Changing an antibody against a Chitinophaga sorting domain protein

The target is a secretion system C-terminal sorting domain-containing protein from an unclassified Chitinophaga, possibly represented here by a single domain. Its binding site consists mainly of beta strands, with a few loop residues.

Target sequence: MNILRLHTQSKLERMMSCQPSILAIQSFRQEADMIEVSAYPNPVSDVLYFDLKHKMGNYTDKVVRAATLTNLEGQLLYQKLFTKGDEYRINIPVALRGMFILKLTDNDGEIHTKKILINKEL

Starting antibody Fv: VH: EVQLVESGGGLVQPGGSLRLSCVASGLTSENAVASWVRQAPGKGLEWVSAILIFTGITYYSDSVKGRFTISRDSSMNTLYLQMDSLRVEDTAVYFCARARDRGGELLYPLRLPFYYWGQGTLVTVSS VL: QSVVTQPPSVSAAPGQKVTISCSGGSFGSSLSSVSWYQQLPGTAPKLLIYDNNKRPSGIPDRFSGSKSGTSATLDITGLQTGDEADYYCGTWDNSLNSWVFGGGTKLTVL

Computed backbone of the complex, before any changes:
């Protein structure tokens, strides 16, 4: 009962916050809007793990097909492609440190982003 | 054997538009960087644009940013360059080029050298 | 644009060695990777050297490259008349977020 009402309310709130002009055209994309990047640890030093998760904990059929890292200046530093059975992780290159944008491309070609702090300690 | 074949070049007036195509054959991986590189008559090589073929993420030189759009078709075998608001200084032979496949993990993908080249297609912008 | 400088021309006799230089601040990073391209008259460029000193399959070992500091060189030994071409160095420049190429060197085999 409460879970169903929260889910419905959350979908509507996301639609309104994303595009004001909006409700009819984008209502059927609500499940994609409920997907967030889970990435850990953050800050990270050696290995970054990630996944695509439903914000409410519900089932999702979204899988990761690619991960890219760009720095805040827009430079492309890293790309890894994933196929069935691959573990969703990257080894942080030794030279990288500072703030980065992680972009995960899903099985539908949609891009999900998260800021990652790479903090190398010796 | 990998082959790249450009087409769509021609004569156009300043402010006009052209669309270039590059058809690739013999490729074995989706994890590739594809680029356009141009050469004005009697001049050197100038990088124009690149795309990460699988993800569709694009990059542009400052000289063409906002005027040119790189893309690819759903098969990922055809690369496009849409050129709008053309200027006389855009006159060049346009080559498509691709990096060699290095598997599913790329460090600094845009730094990969231009391993495969097409023959080029001439674009002339003149009034 | 970062200035990448090449001599405009070099020449040598058949069988001799020639060295083509390429210099600029774009080569100064330890992460910089220099590549060299041969362009025969009326043709597309061809990759000769990548990652400073590596040869693609099919490039004979009389072509060799090196990088030191902000300078890179292409050495061609045992010159043949078929080596007559324009030669370009290139690298990715982080500050420009772009590829940069040298202006090219015309090799004449006399």

Numbering is sequential along each chain, and antibody residues are marked heavy or light. Every complex is a computer model, so all contacts and binding outcomes are predictions rather than measurements.

At the start, heavy CDR-H3 lies along the target strand from Leu77 to Leu81, pairing with it through backbone hydrogen bonds. CDR-H2 and CDR-H3 together surround target Leu76, while light CDR-L3 reaches target Gln75. Each step alters the template, meaning the best design so far.

Step 1 changes heavy phenylalanine 54 to leucine, and predicted binding is better than the template's. In CDR-H2, the phenylalanine rests against target Arg65, Ala66 and Leu81. Leucine keeps the Arg65 and Leu81 contacts, and nearby heavy Ile57 now reaches target Ile111. A smaller hydrophobic side chain may let the loop settle more comfortably. The change enters the template.

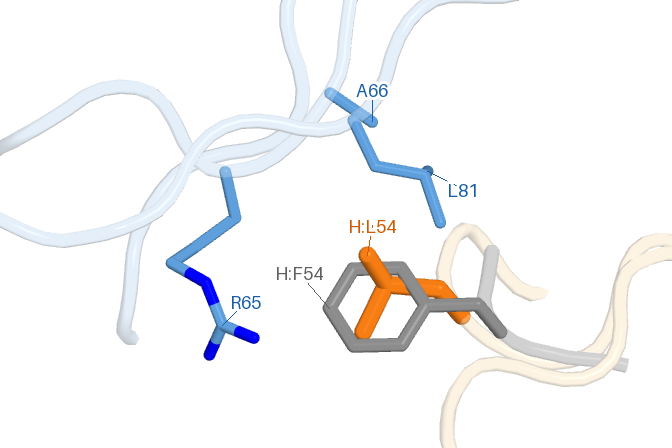
Heavy phenylalanine 54 to leucine, with the old side chain gray, the new one orange, and target Arg65, Ala66 and Leu81 blue. Only one of the repeated predictions is pictured each time, with dashes for its possible hydrogen bonds; the discussion ignores those that don't recur across predictions.

Step 2 concerns heavy leucine 107 to glutamine and light serine 95 to tyrosine: predicted binding worsens. The glutamine, in CDR-H3, retains leucine's contact with target Pro93 and adds target Tyr78. In CDR-L3, the serine grazes target Gln75, whereas the tyrosine finds no lasting partner. A polar amide may suit the Pro93 patch poorly, though either change could be responsible. Neither is kept.

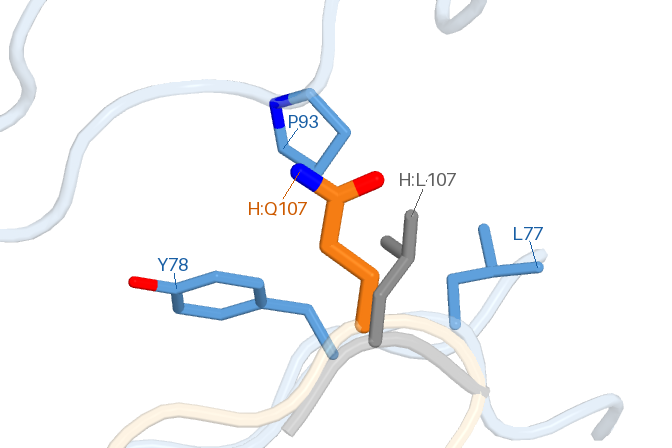
Heavy leucine 107 to glutamine, beside target Leu77, Tyr78 and Pro93.

In step 3, heavy alanine 32 to methionine and heavy tyrosine 108 to arginine are predicted to make a looser binder. Heavy Tyr108 lies against target Leu77 and pairs with its backbone, but the arginine meets target Glu110 in a different binding orientation. In CDR-H1, methionine loses alanine's faint touch on target Gln79. Disturbed strand pairing is a plausible cause, and the template stands.

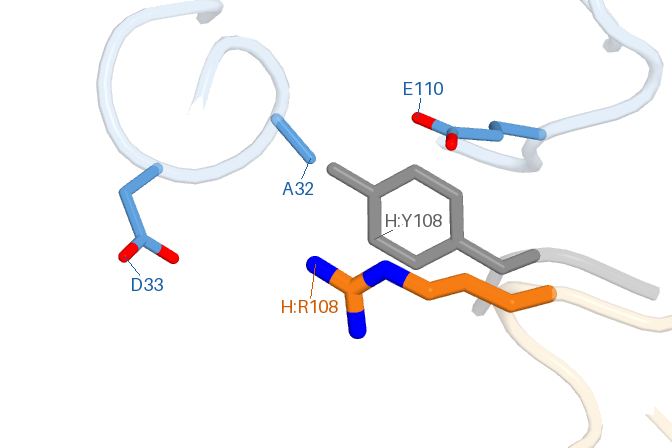
Heavy tyrosine 108 to arginine, with the old antibody overlaid on the new pose near target Ala32, Asp33 and Glu110.

Step 4 checks heavy isoleucine 57 to threonine and heavy tyrosine 108 to leucine in silico, and the pair looks like a large downgrade. The original residues contact target Ile111 and Leu77, respectively. Both replacements offer less surface for packing, but the variant cannot be placed reliably, so its contacts are unknown. Both are dropped.

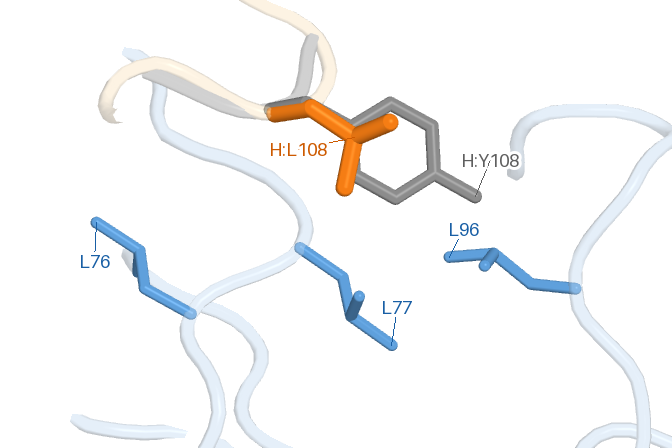
Heavy tyrosine 108 to leucine, with target Leu76, Leu77 and Leu96.

With heavy arginine 102 to tyrosine and heavy glycine 104 to asparagine in step 5, predicted binding improves. Both sit in CDR-H3, where neither residue at position 102 holds a steady target contact. Asparagine preserves glycine's backbone pairing with target Leu81, adds a hydrogen bond to that backbone and nestles against the residue. This may explain the gain, although the changes are not tested separately. Both are carried forward.

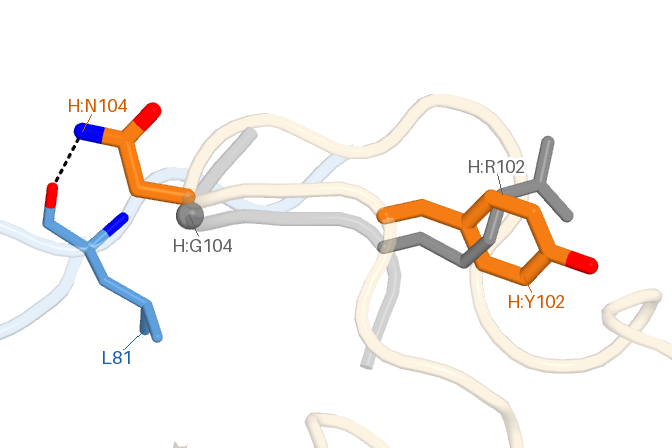
Heavy glycine 104 to asparagine and arginine 102 to tyrosine, with target Leu81.

In step 6, heavy leucine 52 to isoleucine and heavy leucine 106 to isoleucine appear strongly detrimental to modelled binding. Heavy Ile52 still touches target Leu76, and heavy Ile106 still pairs with the backbone of target Gln79. However, heavy Ile57 loses target Ile111 and heavy Leu110 loses target Leu76, while heavy Leu107 gains target Tyr78. Isoleucine branches closer to the backbone than leucine, which may shift the surrounding loops. The template is unchanged.

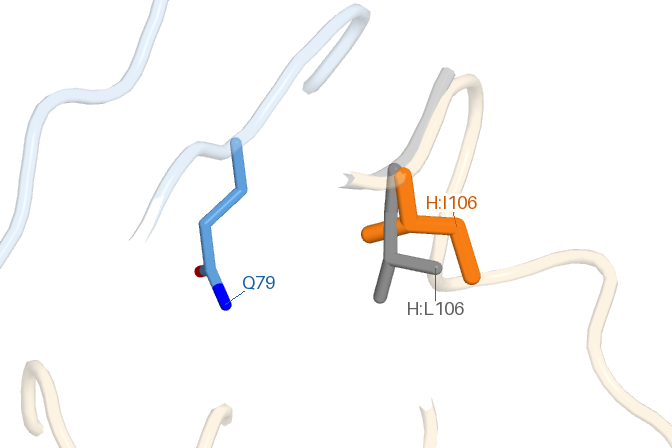
Heavy leucine 106 to isoleucine, beside target Gln79.

After heavy asparagine 104 to aspartate and heavy leucine 106 to isoleucine in step 7, predicted binding is far worse than the template's. Backbone pairing with target Leu81 and Gln79 survives, but aspartate lacks asparagine's extra hold on Leu81. A new hydrogen bond from heavy Tyr102 to target Gln79 and contact between heavy Leu107 and target Tyr78 do not compensate. Heavy Ile106 is suspect because step 6 shares it, though it is never tested alone. Neither change stays.

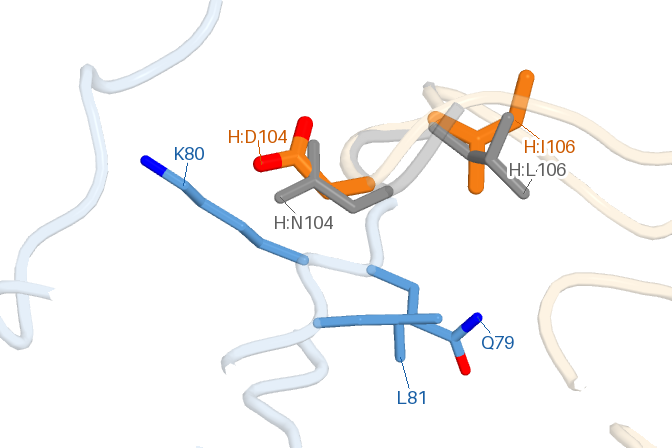
Heavy asparagine 104 to aspartate and leucine 106 to isoleucine, with target Gln79, Lys80 and Leu81.

Step 8 brings heavy glutamate 105 to arginine and light asparagine 94 to threonine: predicted binding worsens sharply. The glutamate, in CDR-H3, hydrogen bonds to target Tyr78 and lies against it and target Lys80. Arginine makes no stable contact, perhaps because the lysine repels it. The antibody docks differently, and light position 94 trades its backbone hydrogen bond to target Gln75 for contact with target Asp108. Both changes are discarded.

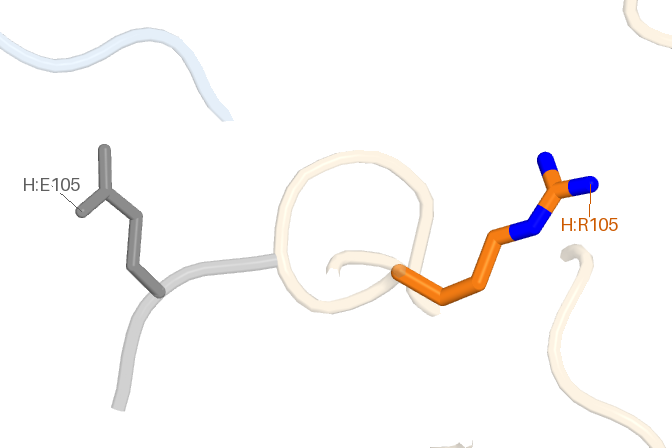
Heavy glutamate 105 to arginine, with the old antibody overlaid on the new pose and no target residue near enough to draw.

In step 9, heavy glutamate 105 to leucine is expected to make a far looser binder. No dependable arrangement of the complex emerges, but this single change isolates the glutamate's importance. Leucine's side chain can neither hydrogen bond to target Tyr78 nor complement the charge of target Lys80, suggesting that nonpolar bulk is not enough here. The glutamate stays.

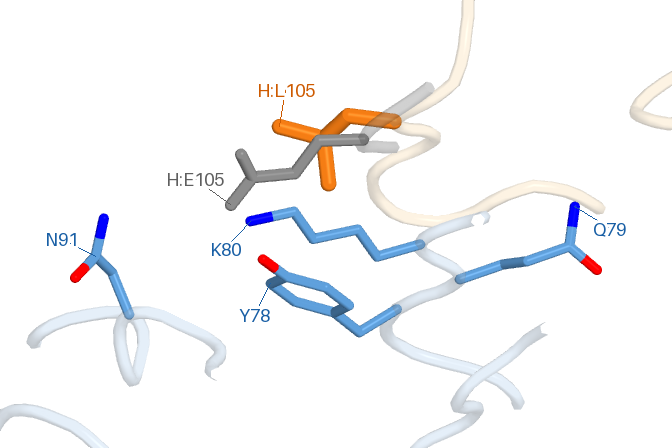
Heavy glutamate 105 to leucine, with target Tyr78, Gln79, Lys80 and Asn91.

Modelled in step 10, heavy leucine 110 to arginine with light asparagine 97 to tryptophan looks like a major downgrade. The leucine helps enclose target Leu76, while the asparagine only brushes target Gly74 and Gln75. Charge in a hydrophobic cluster or a bulky ring at its rim could be disruptive, but the variant's placement is too uncertain to tell. The template stands.

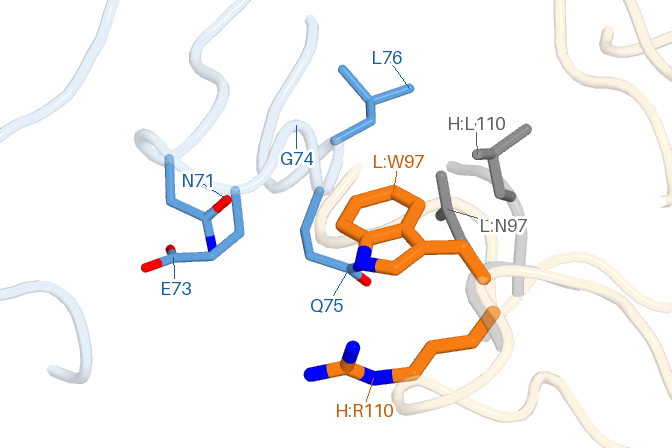
Light asparagine 97 to tryptophan and heavy leucine 110 to arginine, overlaid on the earlier pose beside target Asn71, Glu73, Gly74, Gln75 and Leu76.

As for step 11, heavy threonine 55 to alanine and heavy tyrosine 108 to histidine, computed binding improves. In CDR-H2, the threonine skims several target residues, including Thr105, whereas alanine forms a backbone hydrogen bond to that residue. Histidine preserves tyrosine's packing and backbone pairing with target Leu77. Heavy Ile57 moves from target Ile111 to Thr68, heavy Leu107 gains target Tyr78, and light Asn94 settles against target Gln75. The smaller alanine may allow a closer approach, but the credit belongs to the pair. Both enter the template.

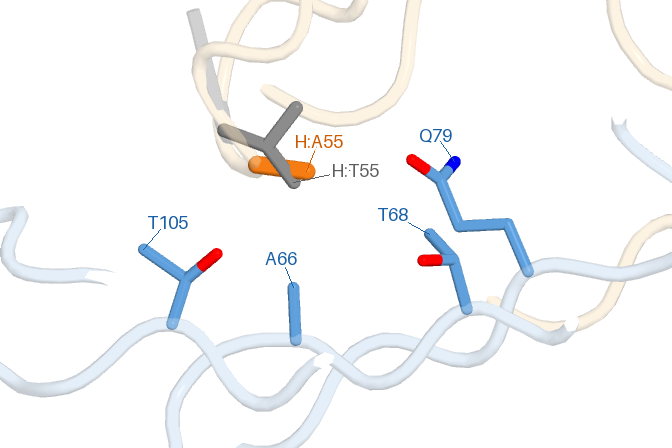
Heavy threonine 55 to alanine, with target Ala66, Thr68, Gln79 and Thr105.

In step 12, light asparagine 94 to serine appears inconsequential for predicted binding. Serine gives up the packing against target Gln75 but keeps the backbone hydrogen bond, so the asparagine side chain probably contributes little. The template retains asparagine.

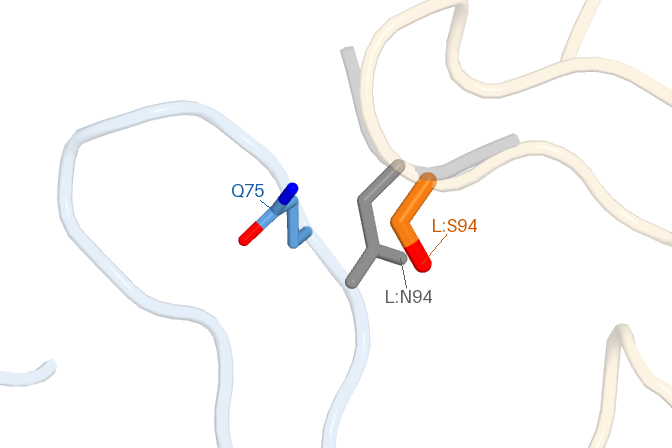
Light asparagine 94 to serine, beside target Gln75.

After heavy glycine 56 to valine and light asparagine 94 to serine in step 13, predicted binding is on par with the template's. The CDR-H2 glycine has no regular partner, and valine only grazes target Thr105, Gly109 and Ile111, apparently too lightly to matter. Serine here keeps both kinds of contact with target Gln75. Neither is adopted.

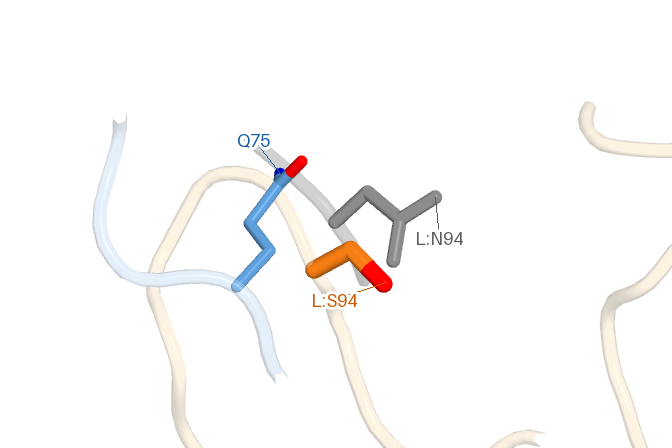
Light asparagine 94 to serine, shown with target Gln75.

Step 14 combines heavy glutamate 105 to leucine with heavy histidine 108 to tryptophan: predicted binding worsens greatly. The template residues engage target Tyr78, Lys80 and Leu77, while the variant yields no trustworthy complex. Losing the glutamate is damaging enough in step 9, so this says little about tryptophan. Both are dropped.

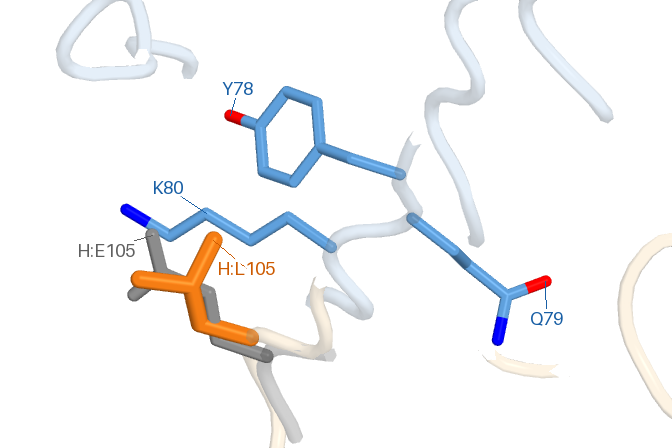
Heavy glutamate 105 to leucine, beside target Tyr78, Gln79 and Lys80.

In step 15, heavy alanine 32 to serine and light asparagine 94 to serine are expected to leave binding neither tighter nor looser. Heavy position 32 has no sustained target contact before or after, which may be why a small hydroxyl is tolerated. Light Ser94 keeps only the backbone hydrogen bond to target Gln75. The template is unchanged.

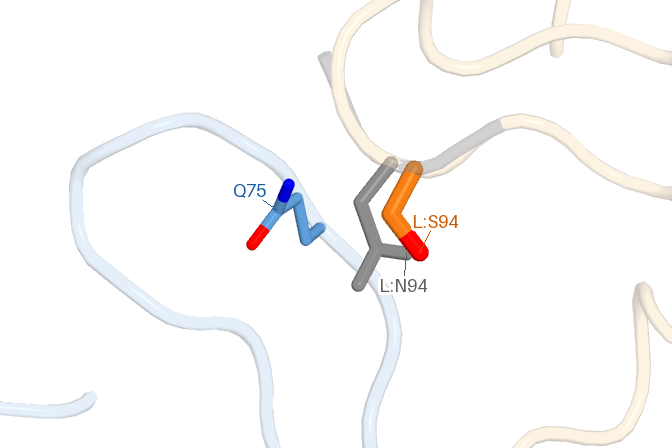
Light asparagine 94 to serine, next to target Gln75.

Step 16 models heavy tyrosine 59 to aspartate and heavy proline 109 to threonine, and the result looks like a steep downgrade. Both original rings press against target Leu76. Aspartate loses that contact, while threonine keeps it, hydrogen bonds to the Leu76 backbone and touches target Tyr78. Heavy Leu52 gains target Gln79, but heavy His108 and light Asn94 lose their packing against target Leu77 and Gln75. The new contacts probably cannot repay the lost hydrophobic cover and proline rigidity. Neither change is kept.

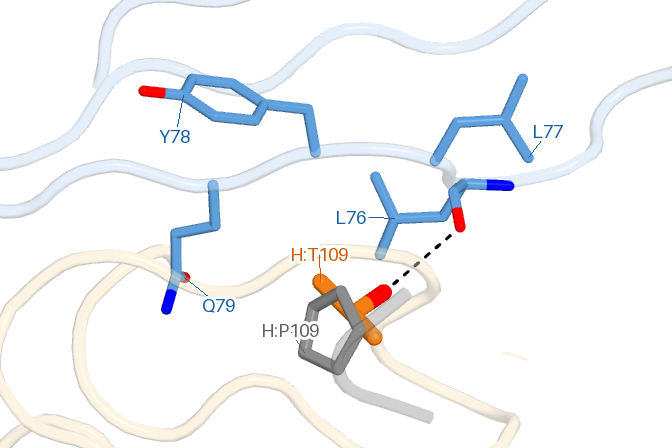
Heavy proline 109 to threonine, with target Leu76, Leu77, Tyr78 and Gln79.

With heavy arginine 111 to serine and light asparagine 94 to serine in step 17, predicted binding is essentially unaffected. Although heavy position 111 is in CDR-H3, neither side chain there engages the target consistently, which may explain the tolerance. Light Ser94 again loses the packing but keeps the backbone hydrogen bond to target Gln75. The template stands.

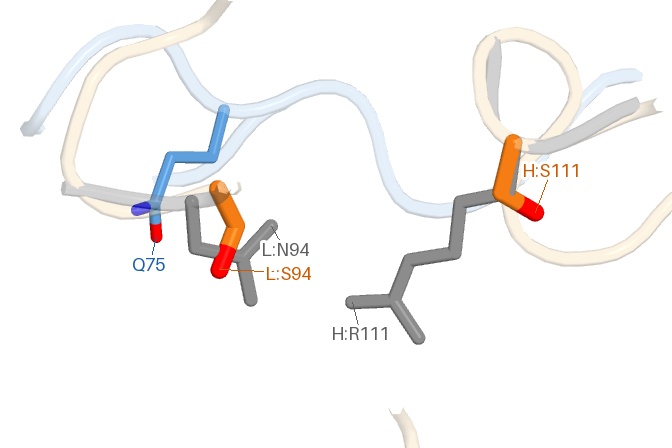
Light asparagine 94 to serine and heavy arginine 111 to serine, with target Gln75.

The best design overall is the template from step 11: VH: EVQLVESGGGLVQPGGSLRLSCVASGLTSENAVASWVRQAPGKGLEWVSAILILAGITYYSDSVKGRFTISRDSSMNTLYLQMDSLRVEDTAVYFCARARDYGNELLHPLRLPFYYWGQGTLVTVSS VL: QSVVTQPPSVSAAPGQKVTISCSGGSFGSSLSSVSWYQQLPGTAPKLLIYDNNKRPSGIPDRFSGSKSGTSATLDITGLQTGDEADYYCGTWDNSLNSWVFGGGTKLTVL

It carries heavy Leu54, Ala55, Tyr102, Asn104 and His108, and is predicted to bind far better than the start. Its confidently modelled interface also shows a salt bridge from heavy Glu30 to target Arg65, and heavy Ile57 against target Thr68 and Lys103. Heavy Asn104 shows only its backbone pairing here, so its extra contacts in step 5 deserve caution.

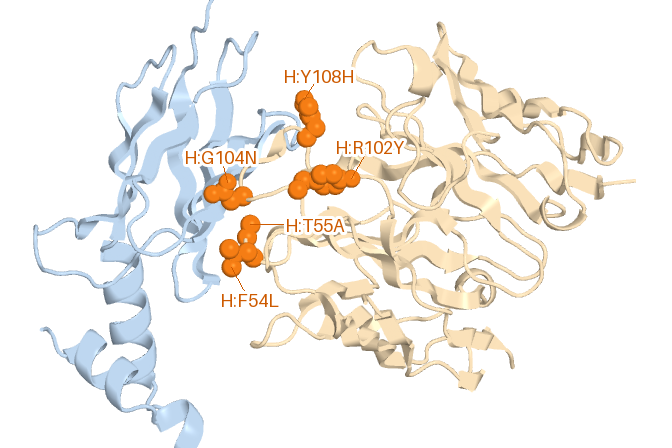
The final complex, with the target pale blue, the antibody pale orange and side chains that differ from the start as orange spheres.

The predictions favor a binder whose heavy positions 104, 106 and 108 pair with the backbone of target Leu81, Gln79 and Leu77. Asparagine, leucine and histidine fill these places in the best design, with tyrosine also workable at 108. The clearest side chain preference is glutamate at heavy 105, facing target Tyr78 and Lys80. The models also favor hydrophobic cover for target Leu76 from heavy Leu52, Tyr59, Pro109 and Leu110, and for target Pro93 from heavy Leu107. In CDR-H2, they prefer leucine to phenylalanine at heavy 54, and possibly a small residue at 55.

They disfavor leucine or arginine at heavy 105 and, on the evidence of paired changes, new charges around target Leu76, isoleucine at heavy 106, and arginine or leucine at heavy 108. Serine at light 94, heavy 32 or heavy 111, and valine at heavy 56, appear tolerated but bring no predicted gain.